Designing a minibinder against a Rhizobium response regulator

The target was a CheY-like receiver domain from a Rhizobium response regulator that also has AAA-type ATPase and DNA-binding domains. Its site combined hydrophobic side chains on neighbouring helices, several arginines, and a loop carrying two glycines and a phenylalanine.

Target sequence: MGKLDRNAITILIVDDELSVRMALRAELEDAAMTVIEARNATEALRELEANMNIEAVLSDIRMPGGFDGVALARLVERRWPFVRILLTSGERAVSDRDLPSGTRYIAKPYESRQVVATIRGMVRGYA

Starting binder, 65 residues long: SLEEMKRLLKILKDAVEEFEAEAKELKKQGDPKAEVLKRDLESLKNGYEKMKKQVEEAEKKEANQ

Here is the predicted structure of the unmutated complex.
């Protein structure tokens, strides 16, 4: 059951604000990515459990609900080690040396093209 | 579903236990990463406790039907 477009990235976006998710979905789909959405870390876990084809997660660090994006990234590193994580925050960045393997950080405000390029670099190995 | 919630709860429980053991070992070694992991562990524990309550509530509803 190979997919005809094996270069398409499946990405999970995690943010509690609908307007943020709509804007990200539009940009990522314009870049030919397949987008799955979650409103918080618990929903993100549900989607990761259900969708083994997810290759990357774009998550805000601060989310209501239960646990934050850094904790989510640590769990993902252990449970789904091939999944790449890109974290976003409006506050000063968490130091990269404190982040789990396969996890990077991008500060708000960011350019949409920066997010796309970063995700592609993380998943496909582009610099 | 309740079965999905139970699977997610197990994932969270296993992660909390694993990170607790790792943090304890790092602290014993004097590794400053212990404090970073403890911070993230507290966040995971909050998520675990919330999910546990949701599972318990869902189980009570099924038992009362």
């Amino acid at each position: 059951m190979g997919k005809l477009d094996r270069n398409a990235i499946t990405i999970l976006i995690v943010d509690d604000e609908l307007s943020v998710r709509m804007a990200l979905r539009a940009e990522l789909e314009d870049a030919a990515m397949t987008v799955i959405e979650a409103r918080n870390a618990t929903e993100a876990l549900r989607e990761l459990e259900a969708n083994m084809n997810i290759e990357a997660v774009l998550s805000d660090i601060r989310m209501p609900g239960g646990f934050d994006g850094v904790a989510l990234a640590r769990l993902v590193e252990r449970r789904w080690p091939f999944v790449r994580i890109l974290l976003t925050s409006g506050e000063r960045a968490v130091s990269d040396r404190d982040l789990p393997s396969g996890t990077r950080y991008i500060a708000k405000p960011y350019e949409s093209r920066q997010v796309v390029a970063t995700i592609r670099g993380m998943v496909r190995g582009y610099a | 579903s309740l079965e999905e919630m139970k699977r997610l709860l197990k994932i969270l429980k296993d992660a909390v236990e694993e990170f607790e053991a790792e943090a304890k070992e790092l602290k014993k070694q004097g590794d400053p990463k212990a404090e970073v992991l403890k911070r993230d562990l507290e966040s995971l524990k909050n998520g675990y406790e919330k999910m546990k309550k949701q599972v318990e509530e869902a189980e009570k509803k099924e038992a009362n039907q």

The binder began with its first helix along the target's L45, R46, L75 and R78, and its second across the target's G66 to D68 loop, A71 and R74. Each step mutated the working design, meaning the best binder so far. All structures and effects here came from a structural model, so they are plausible predictions that remain untested.

The first step changed L to V at position 8, N to H at position 46 and M to Y at position 51, and was predicted to be beneficial. The binder's V8 reached the target's T42 as well as L45 and R46, while positions 46 and 51 stayed against the target's G66 and T42 respectively. The binder's R7 lost its salt bridge to the target's E49, but its A15 and F19 met the target's L75, and its G47 formed a backbone hydrogen bond with the target's G66. The helices may have settled closer to the surface. All three mutations entered the working design.

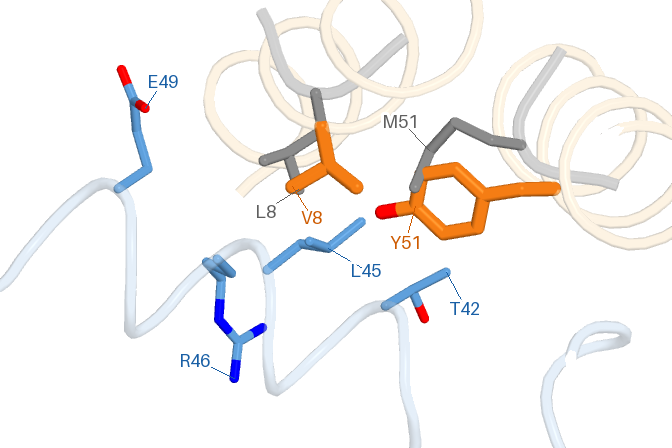
L to V at position 8 and M to Y at position 51, with old side chains gray, new ones orange, and the target's T42, L45, R46 and E49 blue. These views use one predicted model apiece and draw its polar contacts as dashes; a bond that most other predictions lack is treated as absent in the text.

E to L at position 4 with R to K at position 39 gave a poorer predicted binder. The leucine lay against the target's E49 as well as R46, but the lysine dropped the arginine's salt bridge to the target's D98. The backbone bond to the target's G66 also went, and these losses apparently outweighed the gains.

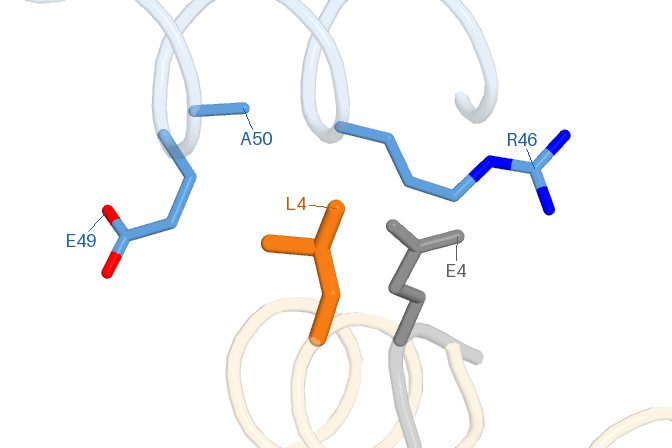
E to L at position 4, beside the target's R46 and E49.

Next came E to K at position 4, A to S at position 15 and F to M at position 19, together expected to hurt greatly. The methionine lost the ring's contact with the target's L75, the serine put a hydroxyl beside that same leucine, and the lysine brought positive charge to the target's R46. Any of these could have contributed.

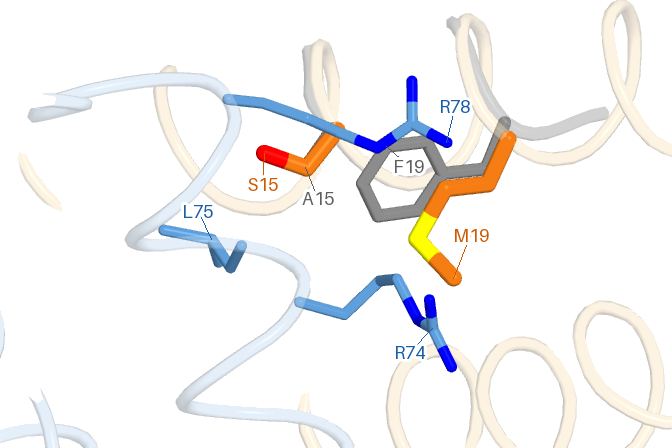
F to M at position 19 and A to S at position 15, with the target's R74, L75 and R78.

L to E at position 12 and L to I at position 44 were predicted to be neutral, and were not kept. The glutamate still rested on the target's L45 and F67 and added a hydrogen bond to T42, perhaps offsetting the cost of a charge among hydrophobic groups. The isoleucine retained the target's F67 and A71 and reached L75.

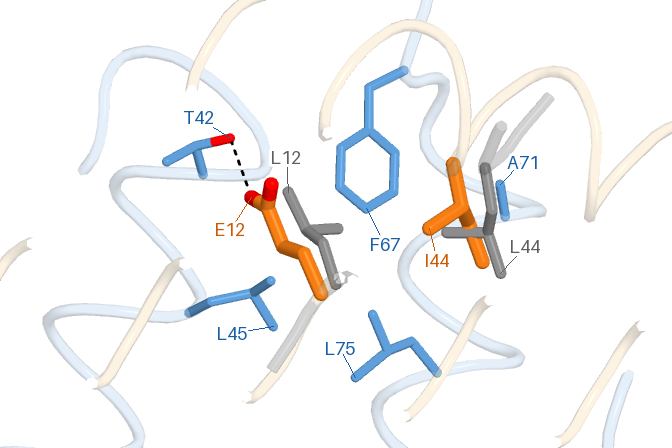
L to E at position 12 and L to I at position 44, among the target's T42, L45, F67, A71 and L75.

Changing G to N at position 47 and K to L at position 50 was predicted to be very harmful. The asparagine leaned on the target's F67, replacing glycine's backbone bond to G66, and the leucine lost lysine's faint contact with that loop. Having no side chain, glycine probably let the helix approach more closely.

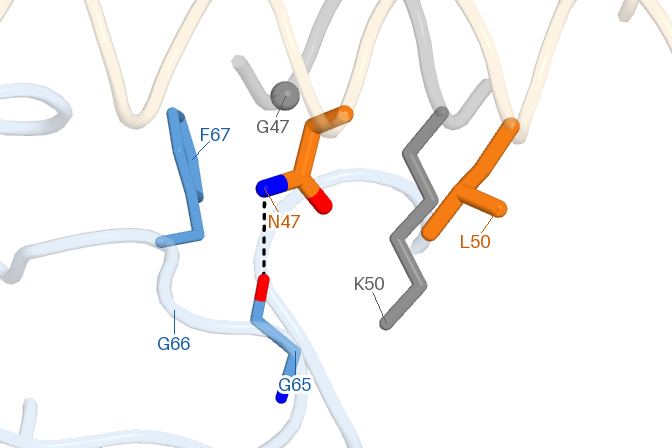
G to N at position 47 and K to L at position 50, by the target's G65, G66 and F67.

I to N at position 11, F to E at position 19 and H to T at position 46 made a far poorer predicted binder, which could not be placed reliably on the target. The binder's I11 and F19 had both covered the target's L75, so making them polar plausibly removed much of the first helix's hydrophobic footing.

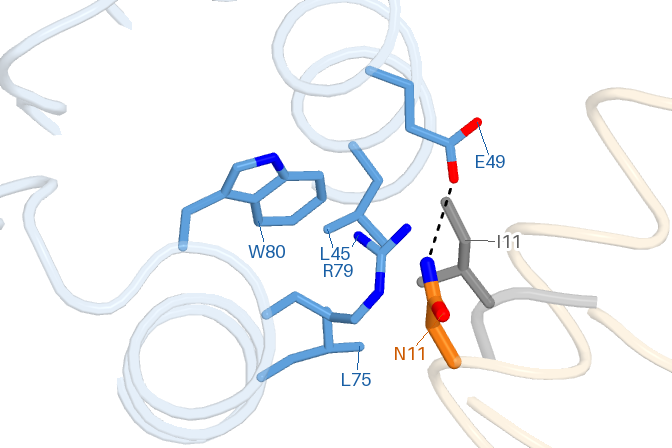
I to N at position 11, near the target's L75, R79 and W80.

The step combining I to M at position 11, R to Q at position 39 and D to E at position 40 was predicted to be strongly deleterious. The methionine extended beyond the target's L75 and R79 to L45, E49 and W80, and the glutamate preserved the salt bridge to the target's R74. The glutamine, however, lost the bridge to the target's D98. Touching more of the target did not ensure a better fit.

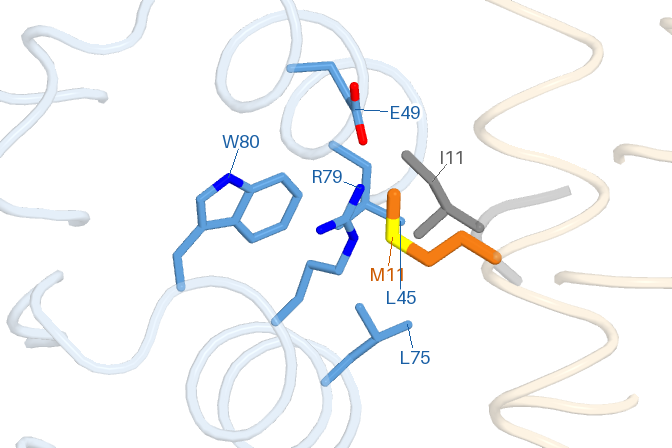
I to M at position 11, among the target's L45, E49, L75, R79 and W80.

L to F at position 12, E to D at position 22 and L to I at position 44 were expected to hurt badly. The aspartate kept the salt bridge to the target's R78 and the phenylalanine gained the target's T42, but the binder's V8, I11 and I44 came away from the target's L45, L75 and F67 respectively. Since isoleucine had been tolerated earlier, the bulky ring may have wedged the surfaces apart.

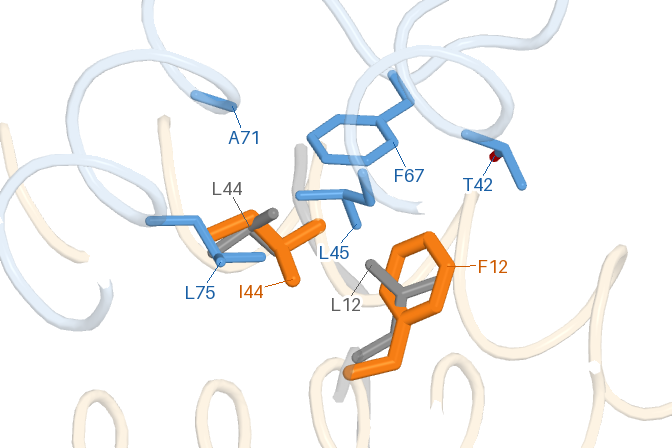
L to F at position 12 and L to I at position 44, with the target's T42, L45, F67, A71 and L75.

With D to S at position 40 and L to K at position 44, the design became a much poorer predicted binder and had no dependable placement. The aspartate had paired with the target's R74, and the leucine had sat on the target's F67 and A71. Removing the acid while putting a positive charge on that hydrophobic patch likely disrupted both interactions.

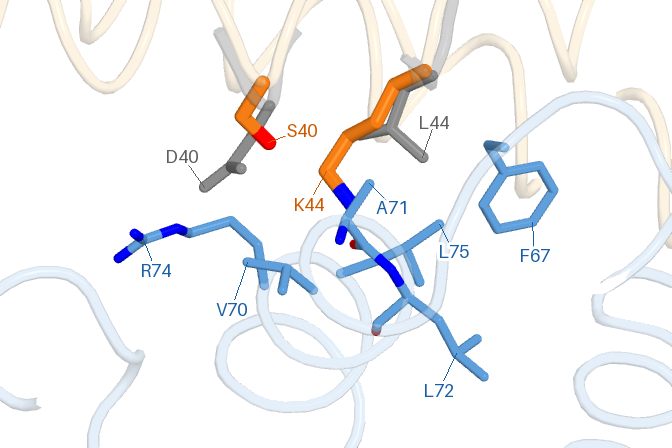
L to K at position 44 and D to S at position 40, laid onto the earlier design's pose by the target's F67, A71 and R74.

E to N at position 18, S to F at position 43 and L to M at position 44 were predicted to be highly harmful. The methionine kept leucine's partners, but the asparagine lost the salt bridge to the target's R78. The phenylalanine lay on the target's G66 and D68 without serine's hydrogen bond to the D68 backbone, probably a poor exchange beside a polar loop.

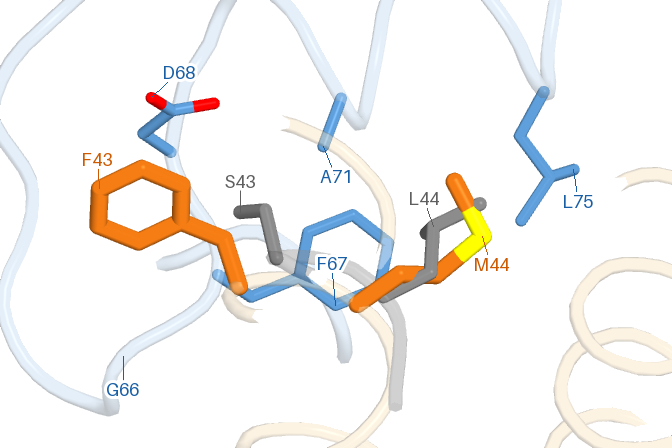
L to M at position 44 and S to F at position 43, against the target's G66, F67, D68 and A71.

Pairing L to F at position 12 with K to Y at position 50 was expected to hurt severely, and no trustworthy arrangement of the complex emerged. The leucine had nestled against the target's L45 and F67, whereas the lysine had only grazed the loop. Crowding at position 12 was again a reasonable suspect, though the tyrosine could not be cleared.

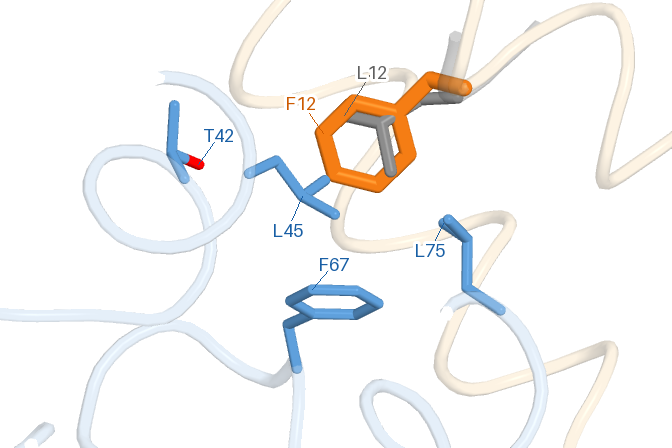
L to F at position 12, near the target's T42, L45 and F67.

S to N at position 43 and K to V at position 50 were predicted to be harmless, and the working design stayed as it was. The asparagine preserved the hydrogen bond to the target's D68 backbone and added contact with F67 and A71, perhaps balancing the loss of the backbone bond from the binder's G47. The valine made no lasting contact.

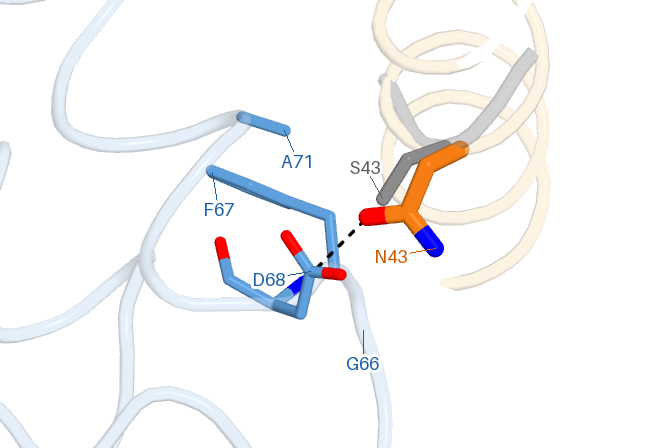
S to N at position 43, beside the target's F67, D68 and A71.

E to K at position 4 and D to N at position 40 were predicted to be deleterious. The lysine drew back from the target's R46, and the asparagine offered the target's R74 a hydrogen bond in place of a salt bridge. Both mutations took negative charge away from a target arginine, a likely reason for the decline.

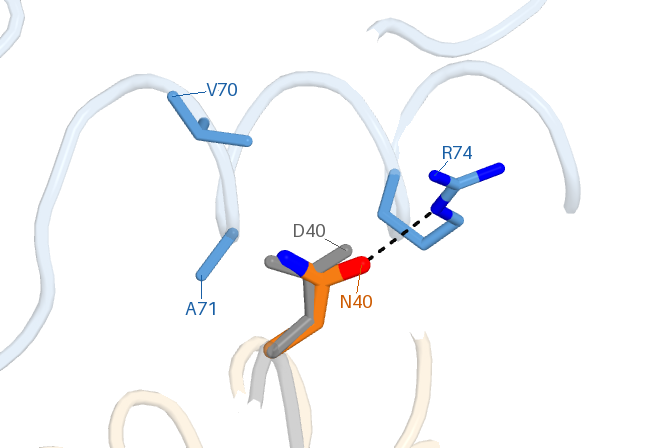
D to N at position 40, with the target's V70, A71 and R74.

Another step made E to F at position 4, E to L at position 18 and F to M at position 19, yielding a poorer predicted binder. The new phenylalanine stayed on the target's R46, the leucine traded the salt bridge to the target's R78 for simple contact, and methionine again failed to hold the target's L75. Hydrophobic contact with these arginines did not seem to make up for the losses.

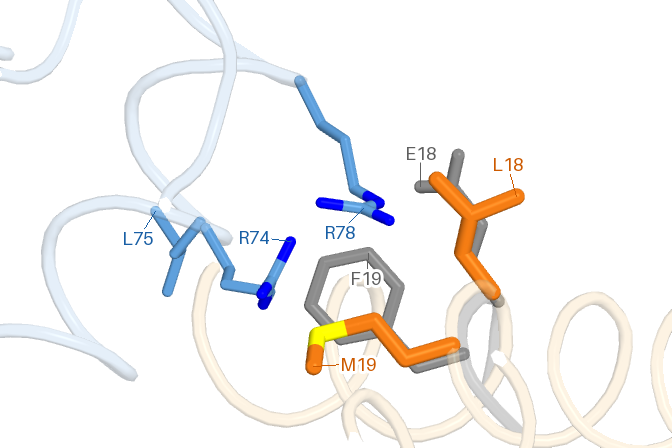
F to M at position 19 and E to L at position 18, facing the target's R74, L75 and R78.

F to W at position 19 and Y to H at position 51 were expected to help. The tryptophan kept the target's R74, L75 and R78 and extended to A71, while the histidine remained on the target's T42. A broad indole can cover hydrophobic surface while lying against arginines, which may explain the gain, although neither mutation was tried alone. The binder's K50 also settled on the target's G65, while its E18 lost the bridge to the target's R78. Both mutations joined the working design.

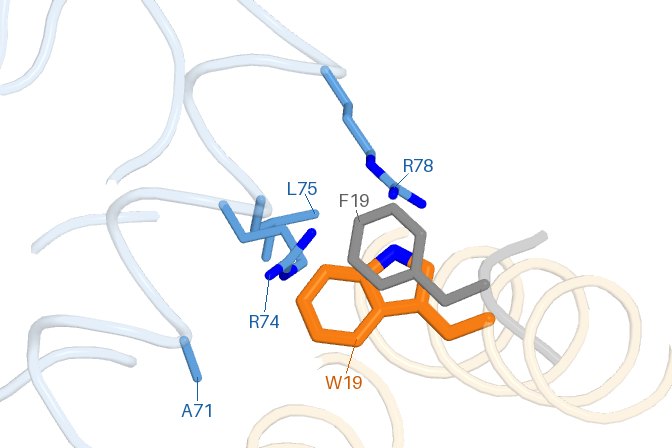
F to W at position 19, with the target's A71, R74, L75 and R78.

E to V at position 4 with L to E at position 44 was predicted to be harmful. The valine stayed on the target's R46, and the glutamate kept the target's F67 and made a backbone bond to G66. The binder shifted, however, and its W19 and E22 both left the target's R78, possibly to accommodate a charge on the hydrophobic patch.

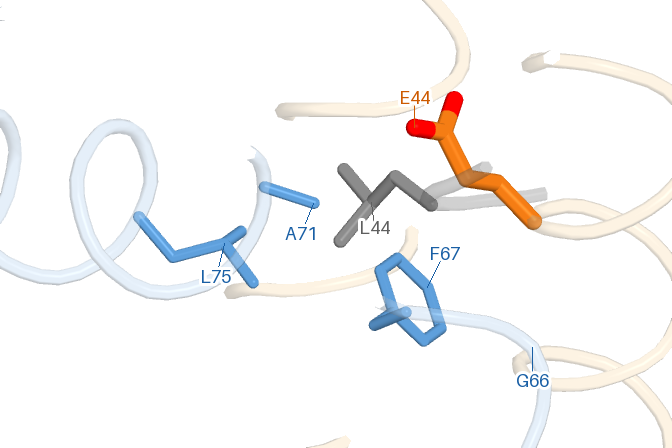
L to E at position 44, near the target's G66, F67, A71 and L75.

E to R at position 4, E to D at position 22 and D to Y at position 40 produced a far poorer predicted binder. The tyrosine hydrogen-bonded to the target's D98 backbone but gave up the salt bridge to R74. Although the binder's D22 paired with the target's R74 and R78, its W19 lost contact with the latter. The new arginine may also have been repelled by the target's R46.

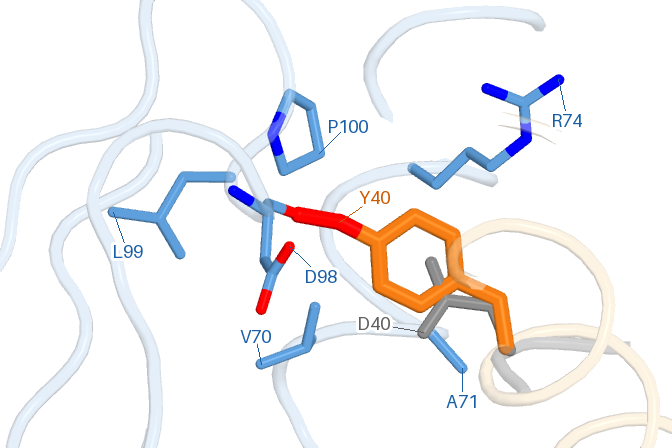
D to Y at position 40, among the target's V70, R74 and D98.

D to S at position 40, L to R at position 44 and K to G at position 50 were predicted to be severely deleterious, leaving the binder's placement uncertain. The replaced side chains had engaged the target's R74, F67 and G65 respectively. As with lysine earlier, a positive charge at position 44 probably suited neither the hydrophobic patch nor the arginines nearby.

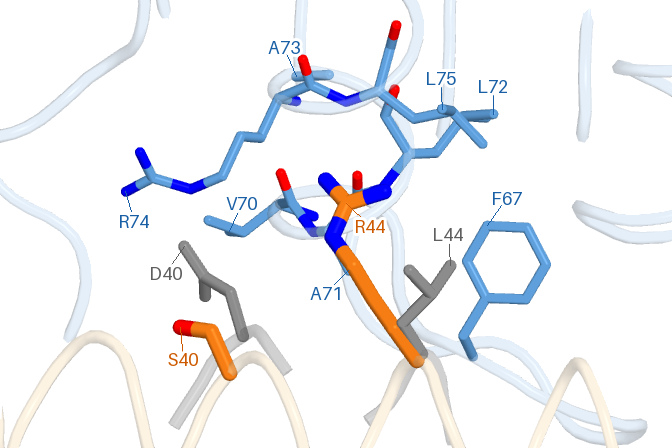
D to S at position 40 and L to R at position 44, laid onto the earlier design's pose by the target's F67, A71 and R74.

R to S at position 7, S to A at position 43 and G to K at position 47 were expected to hurt considerably, and the complex could not be modelled with confidence. The arginine had only brushed the target's E49, so the likelier causes lay at the loop. Alanine lacked the hydroxyl for bonding to the target's D68, and lysine needed room where glycine had needed almost none.

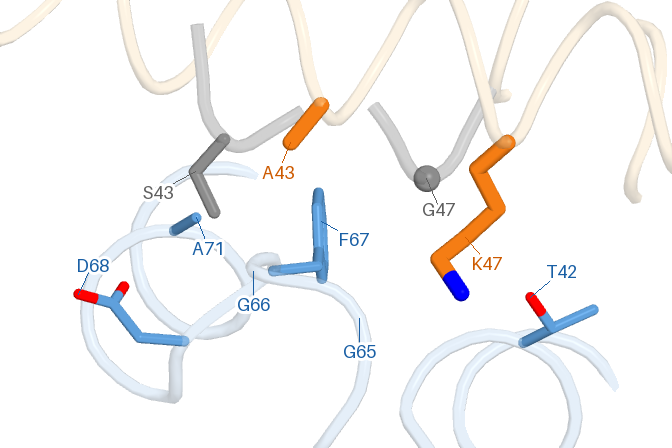
G to K at position 47 and S to A at position 43, beside the target's G66, F67 and D68.

The best design overall carried L to V at position 8, F to W at position 19, N to H at position 46 and M to H at position 51. It was a far better predicted binder than the start, with a confidently modelled interface.

Final sequence: SLEEMKRVLKILKDAVEEWEAEAKELKKQGDPKAEVLKRDLESLKHGYEKHKKQVEEAEKKEANQ

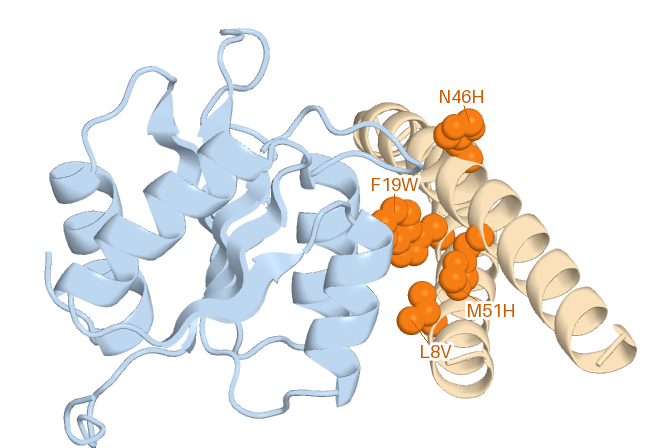
The whole final complex, with the target pale blue, the binder pale orange and the side chains that differ from the start as orange spheres.

On the binder's first helix, the predictions favored compact hydrophobic residues at positions 8, 11 and 12 against the target's L45, F67 and L75, although glutamate was tolerated at 12. They also favored a large aromatic at 19, where tryptophan spanned the target's A71, R74, L75 and R78. On the second helix, they favored leucine or isoleucine at 44 over the target's F67, a small hydrogen-bonding residue at 43 for the target's D68 backbone, and glycine at 47 beside the loop. Histidines at 46 and 51 rested on the target's G66 and T42. Around this core, the preferred residues were acidic, with the binder's E4, E22 and D40 facing the target's R46, R78 and R74 respectively.

The predictions disfavored designs with phenylalanine at binder position 12 or 43, no ring at 19, no aspartate at 40, a charge at 44 (especially a positive one), or a sizeable side chain at 47. Because every step combined mutations, these preferences were inferred from patterns across the variants.